# Editing a helical minibinder against a rhodanese domain

The target is a rhodanese domain-containing protein from Cytophagales, and the binder is a 63-residue minibinder.

Target sequence: MSVDATTFDQELKKNRHKGRIILDVRTSREVARGKIPGATVIDYYKRGFKQKLAQLDKNRPIFIYCAAGVRSLWAMRKMKKMGFRYVFNLKYGFEDWRKKNYPFTKPKQ

Starting binder: SESRDEDELEEEEMELAMLLEEYMAELINSGNGEEYAEYNYQRIEEFAEEIEEEEEELEEEEQ

Predicted structure:
Amino acid sequence: MSVDATTFDQELKKNRHKGRIILDVRTSREVARGKIPGATVIDYYKRGFKQKLAQLDKNRPIFIYCAAGVRSLWAMRKMKKMGFRYVFNLKYGFEDWRKKNYPFTKPKQ
Amino acid sequence: SESRDEDELEEEEMELAMLLEEYMAELINSGNGEEYAEYNYQRIEEFAEEIEEEEEELEEEEQ
């Protein structure tokens, strides 16, 4: 389900104690400039991307995003085919998230 | 052969995703309003459907 930043933030909060996974599928260069707090990173362009997704627990709520919504939309469609039960996609990505002043953090060096 | 295999399709998918992501990021950051972004998002969904159809065709041919 692709949702805007307001809905994504609301659903994150609703699922805070449900074993949610916040999934950033951007490159390391992109992530170095900031990510949604608590995000796990799996780079869409790295070999073995689908295999890494398949190892995630399919019953946990997935909150997936990328920079502008292309990679994460396509990844969400793959995850639905793999049997993931709850997938939320940030429709316009981290660019919109940052533009709308939602919280983000940089990873440690 | 002129036909594609799964590795070539995956590479083309990644190249297309890279181009579309850069374009969408420009729209979002330039303040082009939701109308342009929504229109382009629908096209991105259509590309995903085309890629999936090609993947299914390759799987059938490999039988």

The site includes a target helix bearing V70, R71, L73, W74, R77, K78 and K81, together with loops carrying Y44, Y45, A67 to G69, K91 and Y92. Both binder helices lie against this surface. No experiments stand behind the structures or binding outcomes described here; all are computed predictions.

## 1. E60A

Binder E60, near the end of helix 2, has no steady contact with the target. With E60A, affinity will probably stay put. Alanine makes no steady contact either, which likely explains the indifference. The starting binder remains the best design so far.

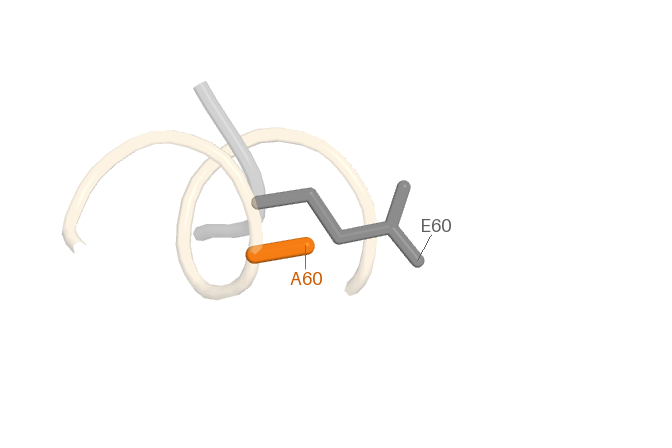
E60A, with the old side chain in gray and the new one in orange; target residues, blue in close-ups, are too distant to appear here. Throughout, dashed lines are the polar contacts of just the one model drawn; a bond that most other predictions lack is treated as absent in the text.

## 2. I28F

Binder I28, in helix 1, touches target A68, Y92, E95 and D96 and has a backbone hydrogen bond with K99. The I28F mutant's affinity is estimated to be close to that of the best design so far. Phenylalanine rests against target Y92, E95, D96 and K99 but gives up A68 and the hydrogen bond, apparently an even trade. The edit is not kept.

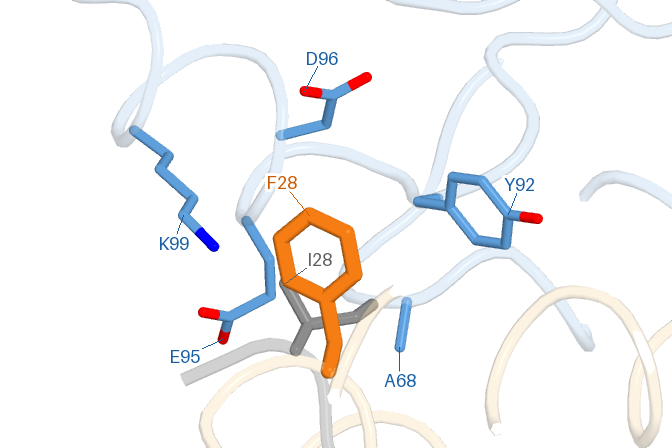
I28F beside target A68, Y92, E95, D96 and K99.

## 3. E21W

Binder E21, in helix 1, nestles against target A67, A68, V70 and R71. It hydrogen-bonds to the backbone of A68, G69 and R71 and forms a salt bridge with R71. If E21W is introduced, the target is predicted to find the binder a far looser partner. The mutant cannot be placed reliably, so its contacts are unknown. A bulky indole presumably cannot replace a carboxylate that accepts backbone hydrogen bonds beside a positive charge. E21 stays.

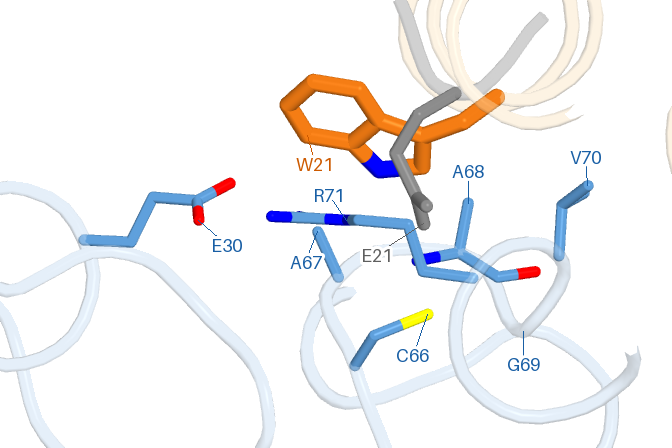
E21W with target E30 and the stretch from C66 to R71.

## 4. A48G

Binder A48, in helix 2, sits against target W74 and R77. With A48G, affinity will probably increase. Glycine only grazes those residues, but binder E49 now meets target R77, and binder E55 and E56 form salt bridges with target K78 and K81, respectively. Although glycine usually costs helix stability, removing the methyl group may let this acidic stretch settle against the basic target helix. A48G is carried forward.

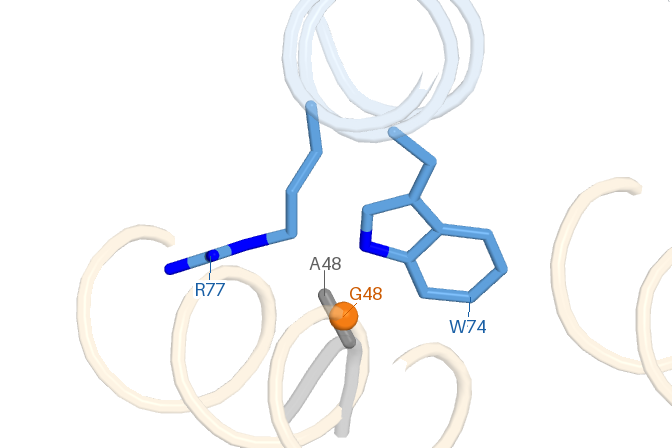
A48G beside target W74 and R77.

## 5. M18G

Binder M18, in helix 1, lies against target Y45. The M18G mutant's affinity is estimated to be lower than that of the best design so far. Glycine hardly reaches Y45, and new contacts from binder A17 to target Y44 and binder E21 to target A67 do not compensate. Methionine's cover over the aromatic ring seems useful, and glycine may also weaken the helix. The edit is dropped.

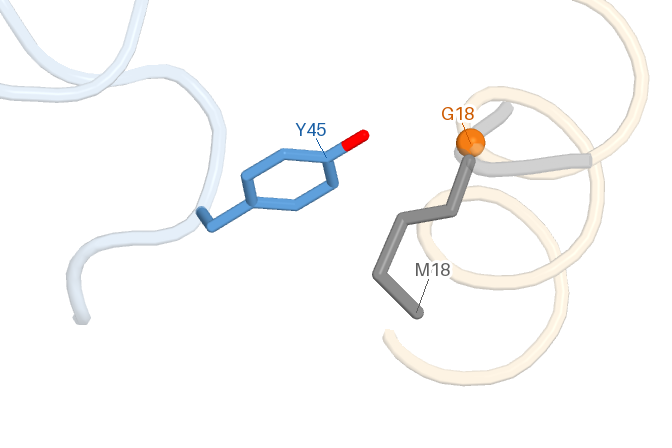
M18G next to target Y45.

## 6. E21P

In the best design so far, binder E21 pairs with target R71 and hydrogen-bonds to the backbone from A68 through R71. If E21P is built in, the binder is expected to become a much looser partner. No dependable bound arrangement emerges. Proline lacks the carboxylate, as tryptophan does, and probably distorts helix 1 as well. E21 is retained.

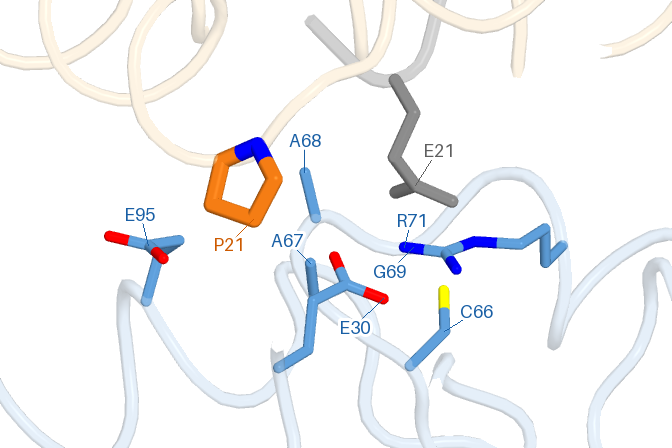
E21P laid onto the earlier design's pose, near target residues including A67, A68, G69 and R71.

## 7. E21N

This edit puts a shorter, neutral amide in place of binder E21, which engages target R71 and the backbone leading up to it. With E21N, affinity will probably decrease. Asparagine makes a hydrogen bond to R71, but the salt bridge and backbone network disappear. Polarity alone appears insufficient: all three replacements suggest a need for glutamate's reach and charge. The edit is set aside.

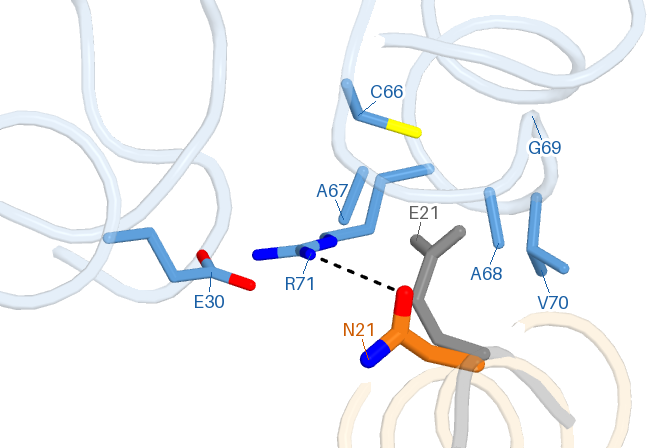
E21N with target E30 and C66 through R71.

## 8. E45L

Binder E45, in helix 2, touches target L73. The E45L mutant's estimated affinity is below that of the best design so far. Leucine still touches L73, while binder Y41 loses its hydrogen bond to target N89. That loss, or the removal of an acid near a basic surface, may outweigh any hydrophobic gain. E45 stays.

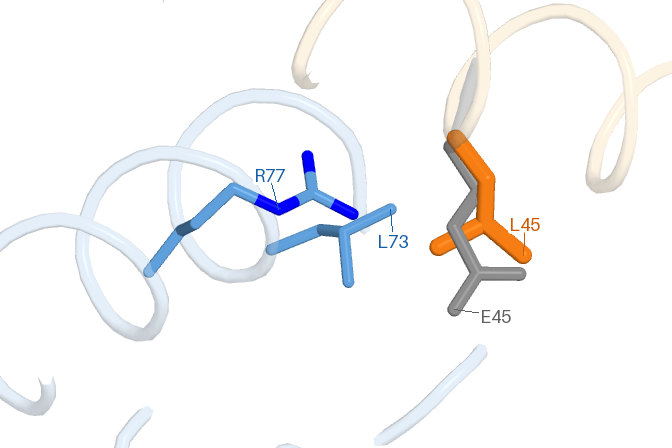
E45L beside target L73 and R77.

## 9. E49W

Binder E49, in helix 2, lies along target R77 and forms a salt bridge with it. If E49W is introduced, the target is predicted to find the binder a far looser partner. Tryptophan keeps contact with R77 but cannot pair with its charge, and binder E21 loses contact with target A67. The missing salt bridge is the likeliest cause. The edit is discarded.

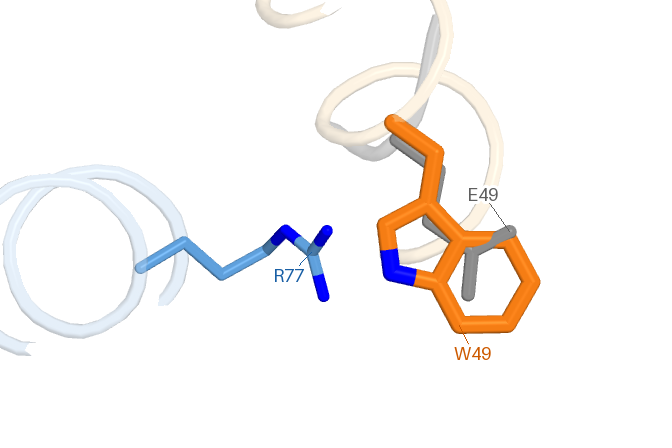
E49W next to target R77.

## 10. I51E

Binder I51, in helix 2, rests against target W74. With I51E, affinity will probably fall sharply. Glutamate finds no steady partner, binder I44 loses its backbone hydrogen bond to W74, and binder E55 loses its salt bridge to target K78. New contacts from binder L9 to target Y44, F49 and K50 suggest a shifted pose. A charge seems poorly suited to the nonpolar surroundings of W74, and I51 is retained.

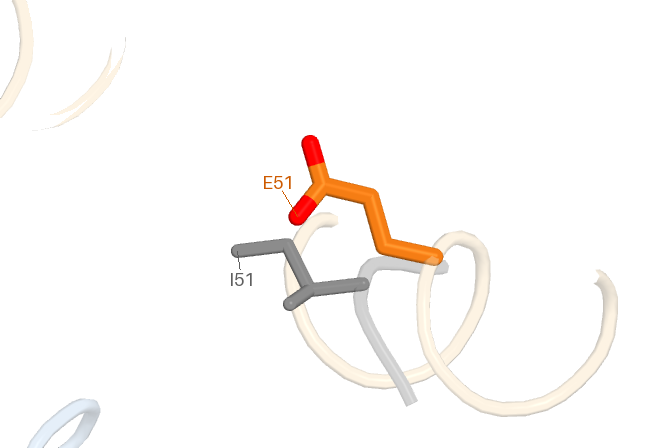
I51E, with the old binder laid onto the new pose and no target residue near enough to draw.

## 11. E13D

Binder E13, in helix 1, hydrogen-bonds to target Y44, touches W74 and forms a salt bridge with K78. The E13D mutant's affinity is estimated to be far lower than that of the best design so far. Aspartate merely brushes W74 and makes neither polar link. Since the charge is unchanged, being one methylene shorter probably explains the loss. E13 stays.

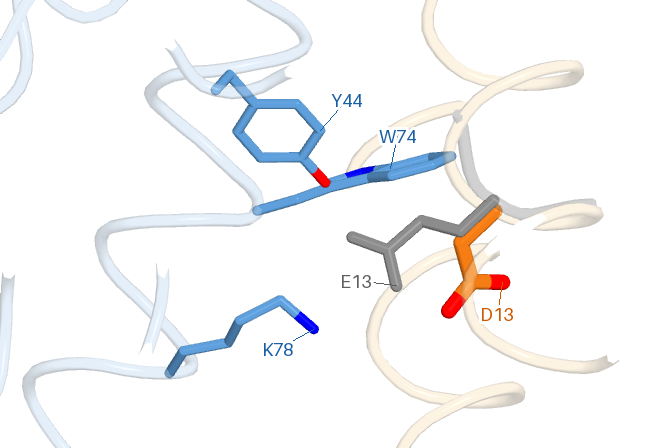
E13D among target Y44, W74 and K78.

## 12. G48R

Binder G48 has only glancing contact with target W74 and R77. If G48R is built in, the binder is expected to be a looser partner. Arginine reaches both residues but brings its positive charge close to target K78. Binder E55 loses its salt bridge to K78, while target W74 loses its contact with binder I51 and its hydrogen bond with binder I44. Crowding and repulsion plausibly outweigh the contacts gained elsewhere. Glycine is kept.

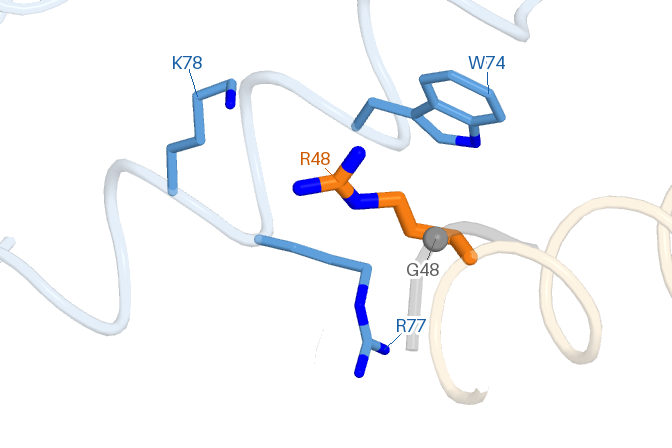
G48R with target W74, R77 and K78.

## 13. L16E

Binder L16, in helix 1, leans on target W74. With L16E, affinity will probably decrease. Glutamate still touches the ring, and binder E52 gains a salt bridge to target K81, so the contacts alone do not explain the result. Partly burying a charge against the indole may be costly. The edit is dropped.

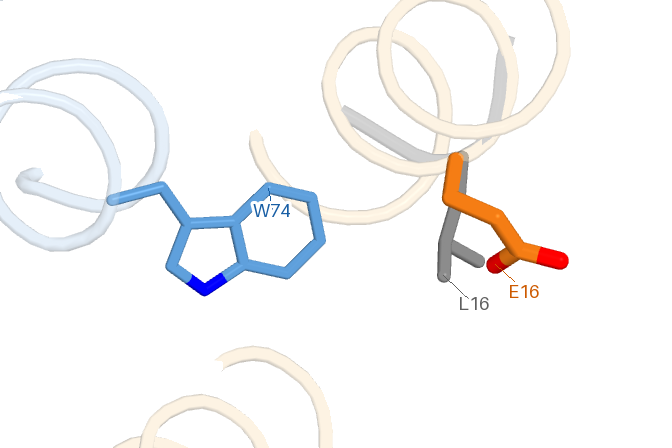
L16E next to target W74.

## 14. Y41F

Binder Y41, in helix 2, contacts target S2, L73, K91 and Y92 and hydrogen-bonds to S2 and N89. The Y41F mutant's affinity is estimated to be lower than that of the best design so far. Phenylalanine preserves the ring contacts but loses both hydrogen bonds, which points to a contribution from the hydroxyl. Y41 stays.

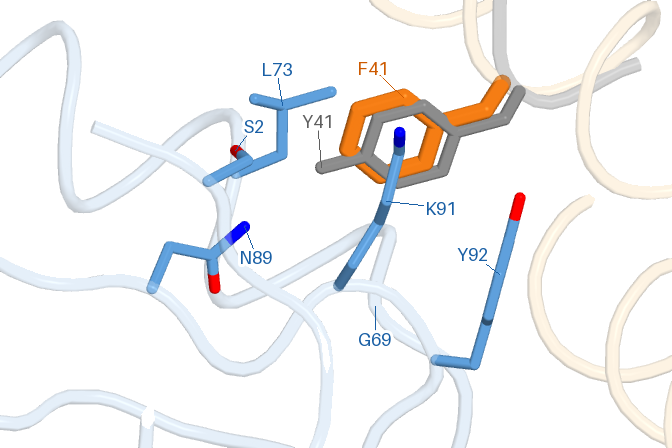
Y41F among target S2, G69, L73, N89, K91 and Y92.

## 15. E38L

Binder E38, in helix 2, forms a salt bridge with target K91 and hydrogen bonds with Y92. If E38L is introduced, the target is predicted to find the binder a looser partner. Leucine only skims both residues, apparently offering too little nonpolar contact to replace the polar links. The edit is not kept.

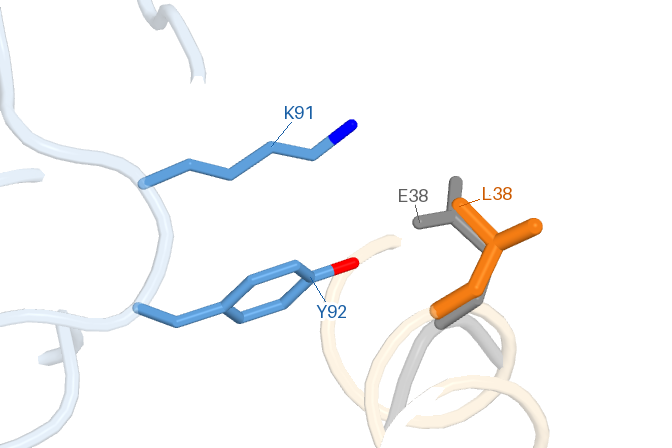
E38L beside target K91 and Y92.

## 16. A37L

Binder A37, in helix 2, touches target Y92. With A37L, affinity will probably increase. Leucine meets the same residue, so no new partner accounts for the gain; its larger side chain may simply cover more of the ring. A37L is carried forward.

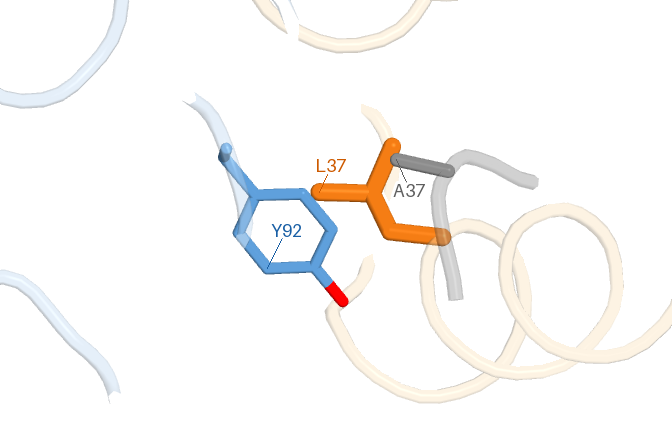
A37L next to target Y92.

## The final design and what the target favors

The best design overall combines A48G and A37L. Its interface is confidently modelled, and it is predicted to bind far better than the starting binder.

Final binder: SESRDEDELEEEEMELAMLLEEYMAELINSGNGEEYLEYNYQRIEEFGEEIEEEEEELEEEEQ

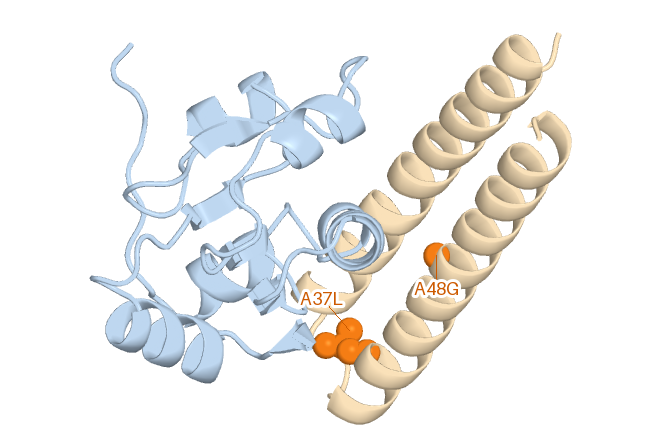
The final complex, with the target in pale blue, the binder in pale orange and the edits A37L and A48G as orange spheres.

The predictions favor nonpolar side chains around the target's aromatic rings: binder L16 and I51 at target W74, binder M18 at target Y45, and leucine over alanine at binder position 37, facing target Y92. At binder position 41 they prefer tyrosine, with its hydroxyl, to phenylalanine, and at position 48 glycine does better than alanine or arginine.

They also favor well-placed binder glutamates: E21 at target R71 and the preceding backbone, E13 reaching target Y44 and K78, E49 at target R77, and E38 at target K91. Glutamate also beats leucine at binder position 45. The predictions argue against shortening or neutralizing these acids, putting charges into the nonpolar patch around target W74, or placing a bulky positive residue beside target K78.